Engineer: The target is a bacterial PTS system fructose subfamily transporter subunit IIA.

Target sequence: MIGIIVTGHGSFATGITSGLKLLAGETEYYEAVDFLPEDSVEALTEKLLRAVEALSGLEGILILTDIAGGSPFNVSLKLKLTRTEAIEVIGGTNLPVLLEAYLSRAMYEGAGTPSGQHAAEKDESPDGLRKGNVAGLADAACEAGKGQLVVYVPSVDDGEDEFEE

Starting antibody Fv, numbered sequentially along each chain: VH: EVQLVESGGGLVKPGGSLKLSCTASGFNFDHYGMSWVRQTPEKRLEWVAFINPDGSKKYYPDTVKGRFTISRDNAENTLYLQMSSLKSEDTAIYYCARSTALSLDYWGLGTTLTVSS VL: DIQMTQSPSSLSASLGGRVTITCKASQDIKKFVAWYQHKPGKGPRLLIHYAFMLHPGIPSRFSGSGSGRDYSFSISNLEPEDVATYYCLQLYGPWSFGAGTKLELK

A model of the two together, with the target as the first chain:
């Protein structure tokens, strides 16, 4: 299973999670981490470390953040770069990104825990786990989210005047 | 731009074999599941095979299980369908499609298989 | 296996009108439904996924709704290019399509 962490400024994480629960029901393998006005970056880092630990032993973790370049994003990138877990990080999360990521996780699960010589021969990951599946989930979720950012326009296939009639 | 191009269709006698190919471009092929779907002469759509992004999981309906094998070459951005023990009911247009958990979001134009004596 | 019962099998409607197509699943499919348009000589075109989500580039005159076993798809302000066959697909279990609905203009 791939775990999901949502994090962002204020009540972003708990707020967007309420939208997910309305659409998809109760969450599993999932942590929401708010960056509240009273939190220091160090407090946020501790919260995110606890969320990563709560999802330990999974095939990977996808961290969804509100704003690329903000503290939730930057702390999450540091976790990706310093920890042994397979971690990917998204900035600019909207509800369609979260929905796609949450509902599609099973497609990106690898074969069970690698063991023996076959896994070692195919995988250069430090812990013997395949890392690529979290990247695939992140890509698909990002594409879904971008696709839902629209201003009302006629279809690109609608070259005709809709006022004819 | 996402493009999927099927090839390898043709006329085959019952009991024969054929291999279909699908070349993908415009996206990270190894990040997506892929499927084969066929349209019968009766205009029914039938899912016939699925393969996950790294190729470790493959699924088939009972109608083709044991006769069809889906595979992928992620280095060449190519999807395959190996078909054997072909029957007249396998006559269809075969589509390659990109798969997510929520949809088959991009499709090719199809390649036609005719199984006839 | 999950059966998708699609109704009607064919429709005839006027330009500028509205049509509704339904699919009933043999069990709860948790909104894992997509809707497709198919024209001869082309690949199927995704319109709607997750019961109601509009695929990028699809006009908002296409819409979907439903939950549980019962799902609907509608086209408003019908245009000549909407002449096609429409299919539902469930993705909750082993994937299966509805039988299709052929739409023609009067």
């Amino acid at each position: 299973m791939i775990g999901i962490i949502v994090t962002g400024h204020g009540s972003f994480a708990t707020g967007i999670t309420s939208g997910l629960k309305l659409l998809a029901g109760e969450t599993e393998y999932y942590e929401a981490v708010d960056f509240l006005p009273e939190d220091s970056v160090e407090a946020l880092t501790e919260k995110l470390l606890r969320a990563v630990e709560a999802l330990s032993g999974l095939e990977g973790i996808l961290i969804l953040t509100d704003i690329a370049g903000g503290s939730p994003f930057n702390v999450s990138l540091k976790l990706k770069l310093t920890r042994t877990e397979a971690i990917e990080v998204i900035g600019g999360t909207n509800l369609p990104v979260l929905l796609e990521a949450y509902l599609s996780r099973a497609m990106y699960e690898g074969a069970g825990t690698p063991s023996g010589q076959h896994a070692a021969e195919k995988d250069e990951s430090p812990d013997g786990l395949r890392k690529g599946n979290v990247a695939g989930l992140a890509d698909a979720a990002c594409e879904a989210g971008k696709g839902q950012l629209v201003v009302y326009v006629p279809s690109v296939d609608d070259g005709e005047d809709e006022f004819e009639e | 731009e996402v493009q999927l191009v099927e090839s390898g269709g043709g006329l085959v006698k019952p009991g024969g074999s054929l291999k279909l190919s699908c070349t993908a471009s415009g996206f990270n092929f190894d990040h997506y599941g892929m499927s084969w779907v066929r349209q019968t002469p009766e205009k029914r759509l039938e899912w016939v095979a699925f393969i996950n992004p790294d190729g470790s999981k493959k699924y088939y309906p009972d109608t083709v299980k044991g006769r069809f094998t889906i595979s992928r070459d992620n280095a060449e951005n190519t999807l395959y369908l190996q078909m054997s023990s072909l029957k007249s009911e396998d006559t269809a247009i075969y589509y390659c499609a990109r798969s997510t958990a929520l949809s088959l979001d991009y499709w090719g134009l199809g390649t036609t298989l005719t199984v006839s004596s | 296996d999950i059966q998708m019962t699609q109704s009607p099998s064919s429709l005839s409607a006027s330009l500028g009108g509205r049509v509704t197509i339904t699919c009933k699943a043999s069990q709860d499919i948790k909104k894992f439904v997509a809707w497709y348009q198919h024209k001869p000589g082309k690949g199927p075109r995704l319109l709607i996924h997750y019961a109601f989500m509009l695929h990028p580039g699809i006009p908002s005159r296409f819409s979907g709704s439903g939950s549980g076993r019962d799902y609907s798809f509608s086209i408003s302000n019908l245009e000549p290019e909407d002449v096609a066959t429409y299919y539902c697909l469930q993705l909750y279990g082993p994937w299966s399509f509805g039988a299709g609905t052929k739409l023609e203009l009067k």

Analyst: Every structure and effect here is a computed prediction, and none rests on a binding measurement.

Engineer: The first mutant combines heavy H31K and T100H. Heavy His31 hydrogen-bonds to the target's Tyr108 and Asp139 and rests against Gly136, while heavy Thr100 only grazes Glu100 and Met107. What happens?

Analyst: The pair is predicted to weaken binding greatly, so the starting design remains the current lead. No reliable pose emerges. Losing the histidine's hydrogen bonds could matter, but the two substitutions can't be separated.

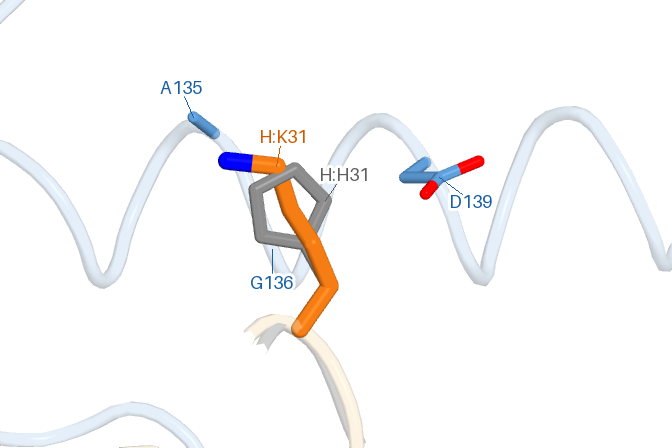
Heavy H31K overlaid on the earlier pose near Gly136 and Asp139, with the old side chain gray, the new one orange and target residues blue. Throughout, dashed lines are the polar contacts of just the one model drawn; a bond that most other predictions lack is treated as absent in the text.

Engineer: What about heavy Y32R? That CDR-H1 tyrosine lies against the target's Ala140.

Analyst: It is predicted to strengthen binding and becomes the current lead. Arginine keeps the Ala140 contact and adds a salt bridge to Glu143. The pose shifts, letting heavy Arg98 pair with Glu143 too, though heavy Asp105 also approaches it. Positive charge probably suits this acidic stretch of helix.

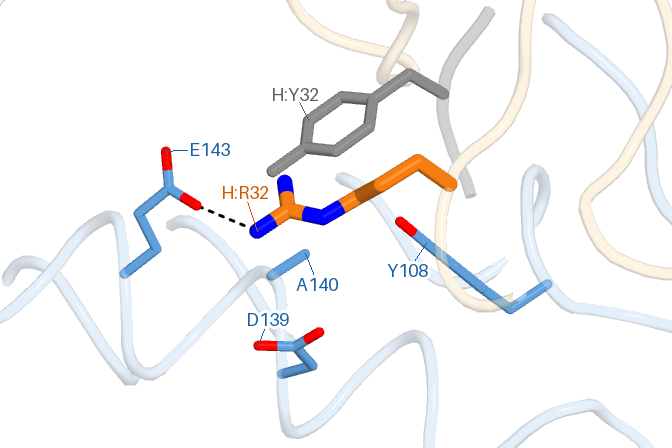
Heavy Y32R with target Tyr108, Asp139, Ala140 and Glu143.

Engineer: Suppose we add heavy R98I and light W95V. Heavy Arg98 has that salt bridge, and light Trp95 covers the target's Met107 and Pro114.

Analyst: Binding is predicted to weaken sharply. Isoleucine finds no lasting contact, valine just brushes Gln117, and heavy Arg32 loses Glu143 as the pose moves. Both the lost charge pairing and the lost aromatic surface may contribute.

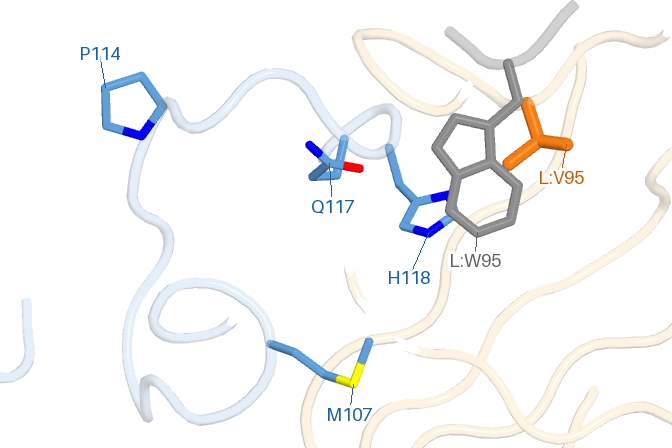
Light W95V among target Met107, Pro114, Gln117 and His118.

Engineer: And light L91S, in CDR-L3? The leucine hardly reaches the target's Ser115.

Analyst: Predicted binding is essentially unchanged, and the current lead stays. Serine only skims Gly116, and a shift takes heavy Lys57 off Gly110. The leucine apparently gives the interface little.

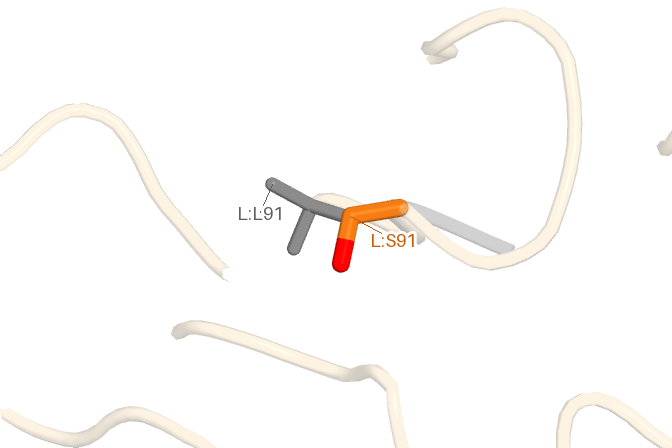
Light L91S, with no target residue near enough to show.

Engineer: Light Lys31 hydrogen-bonds to the backbone of target Leu23. How does K31I fare?

Analyst: It is predicted to bind about as well, and isn't kept. Isoleucine can't make that bond and scarcely meets Leu23. Heavy Lys57 leaves Gly110, but light Phe32 settles against Leu103 and light Met53 against Gln148, which may compensate.

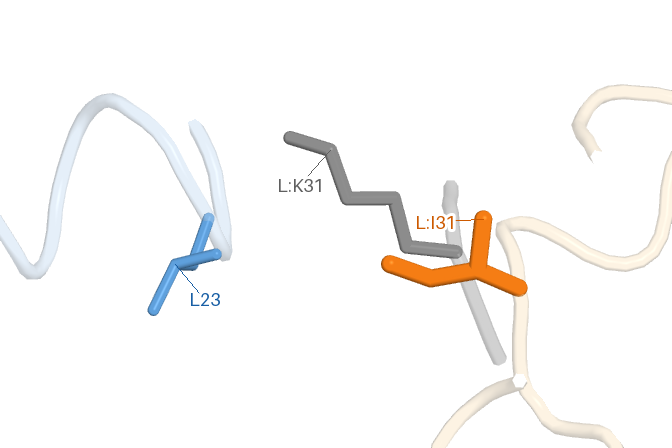
Light K31I beside target Leu23.

Engineer: Take heavy D30S with G33P. Heavy Asp30 makes glancing contact with the target's Asn133, and heavy Gly33 has no consistent partner.

Analyst: Together they are predicted to strengthen binding, and both join the current lead. Serine stays clear of the target, while proline nestles against Met107 and Tyr108. In the shifted pose, heavy Asn52 hydrogen-bonds to the Glu109 backbone, heavy Lys57 trades Gly110 for a salt bridge with Glu109, and light Lys31 releases Leu23. Proline may fill a hydrophobic gap and stiffen the loop, although neither substitution appears alone.

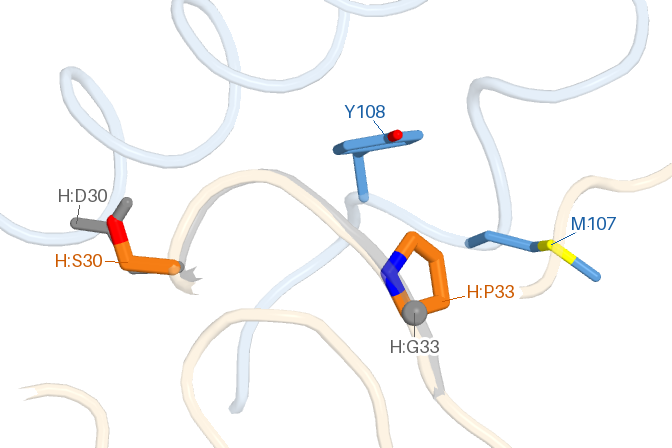
Heavy G33P and D30S with target Met107 and Tyr108, the old binder overlaid on the new pose.

Engineer: What does heavy R32M do? The arginine touches the target's Ala140 and pairs with Glu143.

Analyst: This is predicted to weaken binding, so arginine stays. Methionine only grazes Tyr108 and Ala140. It is long and flexible too, but uncharged, which suggests the salt bridge is much of arginine's value.

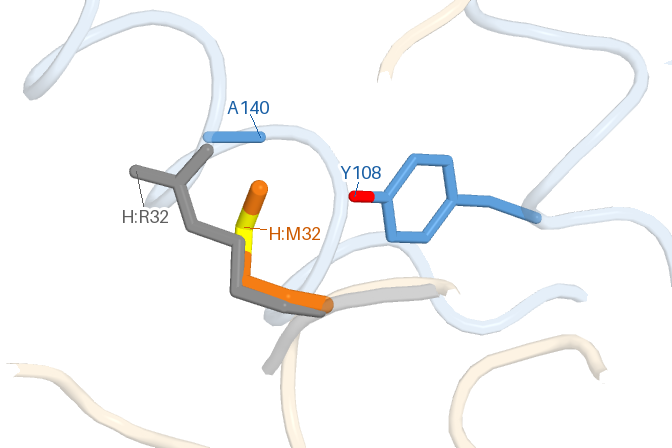
Heavy R32M near target Tyr108 and Ala140, the old binder overlaid on the new pose.

Engineer: How about heavy L102F plus light P56R? The leucine leans on the target's Leu103, and the proline on Gly147.

Analyst: No real change in binding is predicted, so neither is adopted. Phenylalanine keeps Leu103 and reaches Glu100, while arginine still lies against Gly147. Both positions seem to have room for larger side chains, with no evident reward.

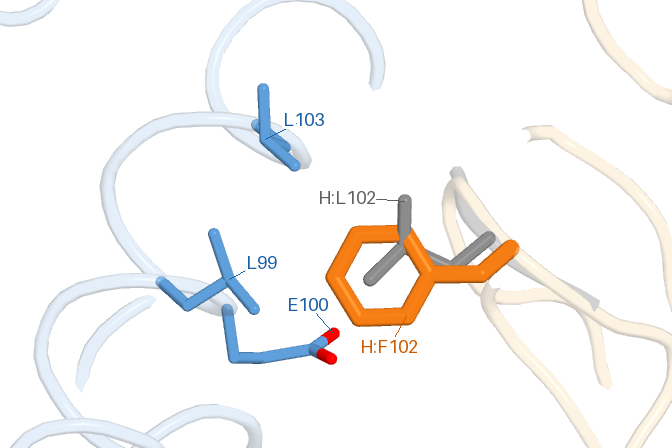
Heavy L102F with target Leu99, Glu100 and Leu103.

Engineer: What if heavy L102F comes with heavy F50Y instead? Here the old leucine meets the target's Leu103, and the old phenylalanine meets Met107.

Analyst: Again predicted binding holds level, and the current lead stands. Heavy Tyr50 keeps Met107, with no new bond from its hydroxyl. Heavy Phe102 spans Glu100 and Leu103, but heavy Ala101 slips off Met107, so small gains and losses may cancel.

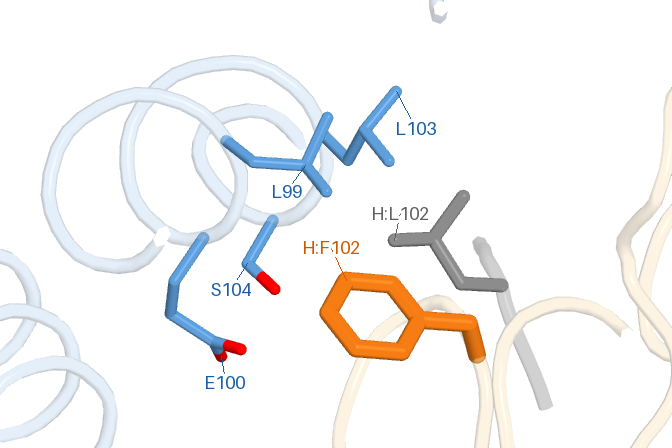
Heavy L102F with target Leu99, Glu100, Leu103 and Ser104.

Engineer: Consider heavy A101F, in CDR-H3. The alanine sits against the target's Ser104 and Met107, and its backbone hydrogen-bonds to Ser104.

Analyst: That is predicted to weaken binding substantially. The ring touches Leu103, Ser104, Met107 and Ser115, but the hydrogen bond disappears and the pose moves. Heavy Lys57 loses its Glu109 salt bridge, light Tyr50 loses Leu99, and light Met53 loses Gln148. The space is probably too tight for a ring, so a local gain in contact disrupts the fit elsewhere.

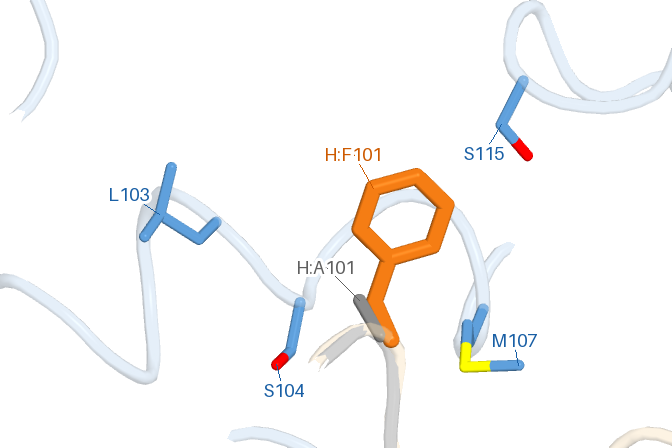
Heavy A101F among target Leu103, Ser104, Met107 and Ser115, the old binder overlaid on the new pose.

Engineer: Light Leu54 hydrogen-bonds through its backbone to the target's Gln148. What comes of L54V?

Analyst: The prediction shows about the same binding, and leucine is retained. Valine makes the same bond despite a shift in pose, presumably because a main-chain interaction depends little on the side chain.

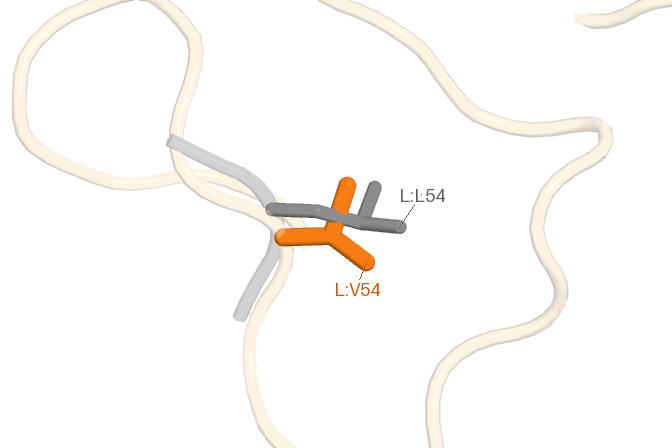
Light L54V, with no target residue close enough to be drawn.

Engineer: And heavy R32L with Y106K? Heavy Arg32 engages the target's Ala140 and Glu143, while heavy Tyr106 only brushes Glu143.

Analyst: This mutant is predicted to weaken binding severely. Leucine makes faint contact with Tyr108, Gly136 and Ala140, and lysine finds no stable partner. The missing salt bridge likely hurts, as with methionine, but either substitution could account for the larger drop.

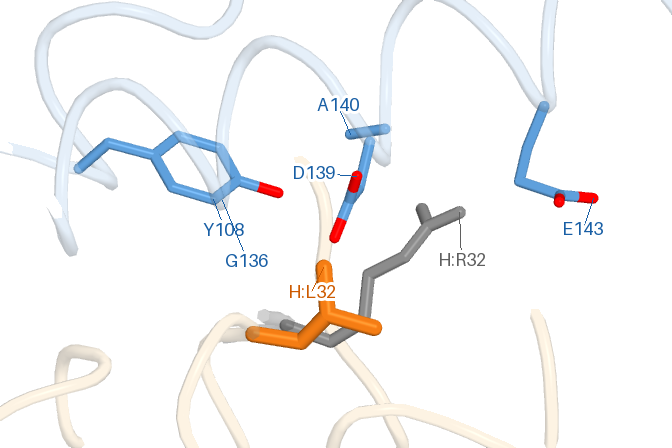
Heavy R32L with target Tyr108, Gly136, Asp139, Ala140 and Glu143.

Engineer: Heavy Lys57, in CDR-H2, forms a salt bridge with the target's Glu109. What about K57F?

Analyst: It is predicted to be roughly neutral for binding, and isn't carried forward. Phenylalanine lies along the target's loop at Ala111, Gly112 and Thr113. That surface may offset the lost salt bridge, along with the contacts that heavy Asn52 and light Met53 give up.

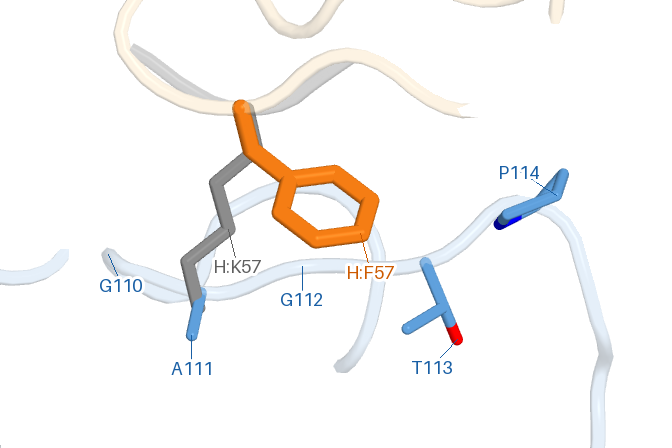
Heavy K57F along target Gly110 to Pro114, the old binder overlaid on the new pose.

Engineer: How does heavy L102D turn out, given the leucine's contact with target Leu103?

Analyst: Predicted binding hardly moves, and the current lead is unchanged. Aspartate gives up Leu103 and sits near the like-charged Glu100, while heavy Asn52 loses its bond to Glu109. Those changes look unfavorable, so the contacts don't explain this tolerance.

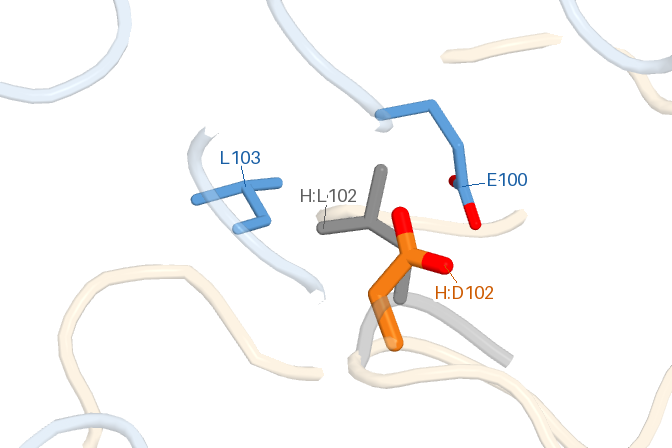
Heavy L102D near target Glu100 and Leu103.

Engineer: Suppose heavy R32T and A101L come together. The arginine contacts the target's Ala140 and Glu143, and the alanine Ser104 and Met107.

Analyst: They are predicted to weaken binding drastically, and no trustworthy pose is found. Lost charge at heavy 32 and crowding at heavy 101 would both fit the earlier mutants, but their shares are unknown.

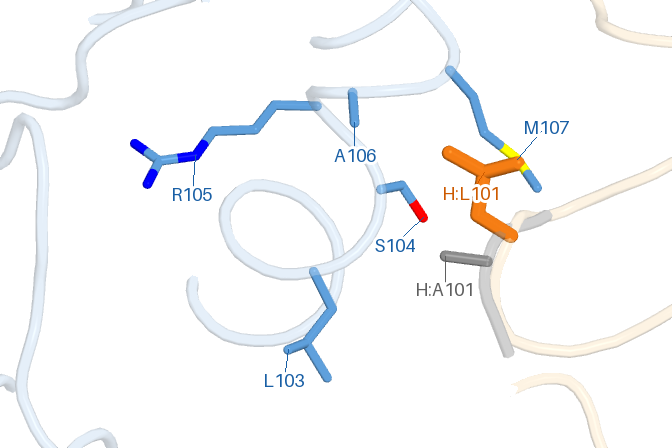
Heavy A101L overlaid on the earlier pose, beside target Leu103 to Met107.

Engineer: What about light F32L with Y50F? Light Phe32 touches the target's Leu103. Light Tyr50 lies against Leu99 and Leu103 and hydrogen-bonds to the Leu23 backbone.

Analyst: The combination is predicted to strengthen binding and becomes the current lead. Light Leu32 only skims Leu103. Light Phe50 loses the hydrogen bond but nestles against Leu23 as well as Leu99 and Leu103. This leucine cluster may prefer a wholly nonpolar ring, though the gain can't be assigned to either substitution.

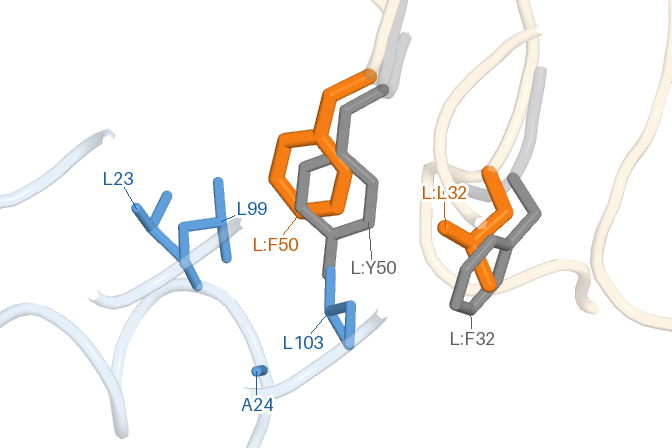
Light Y50F and F32L with target Leu23, Ala24, Leu99 and Leu103.

Engineer: Which design comes out best overall?

Analyst: That one, carrying heavy D30S, Y32R and G33P with light F32L and Y50F. It is predicted to bind far more strongly than the start, with a confidently modelled interface.

Final sequence: VH: EVQLVESGGGLVKPGGSLKLSCTASGFNFSHRPMSWVRQTPEKRLEWVAFINPDGSKKYYPDTVKGRFTISRDNAENTLYLQMSSLKSEDTAIYYCARSTALSLDYWGLGTTLTVSS VL: DIQMTQSPSSLSASLGGRVTITCKASQDIKKLVAWYQHKPGKGPRLLIHFAFMLHPGIPSRFSGSGSGRDYSFSISNLEPEDVATYYCLQLYGPWSFGAGTKLELK

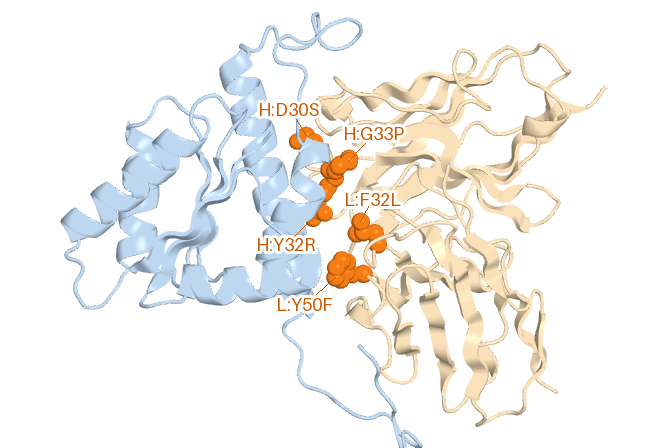
The final complex, with the target pale blue, the binder pale orange and side chains that differ from the start as orange spheres.

Engineer: So what does this target want from a binder?

Analyst: The predictions favor positive charge facing the target's Glu143. Arginine at heavy 32 has the clearest support, outperforming both tyrosine and methionine, and heavy Arg98 shares its partner. Nearby, heavy His31 hydrogen-bonds to Tyr108 and Asp139.

They also favor close-fitting nonpolar side chains. Heavy Pro33, heavy Phe50 and light Trp95 gather around the target's Met107, and light Phe50 covers Leu23, Leu99 and Leu103, though the evidence for these comes from paired substitutions. Heavy 101 appears to need a small residue, such as alanine, that preserves its backbone bond to Ser104.

Heavy 57 and 102 and light 31, 54 and 91 tolerate the substitutions tried, with little predicted change in binding. The predictions argue against bulk at heavy 101 and against removing the charge at heavy 32, and they suggest caution with heavy His31, heavy Arg98 and light Trp95.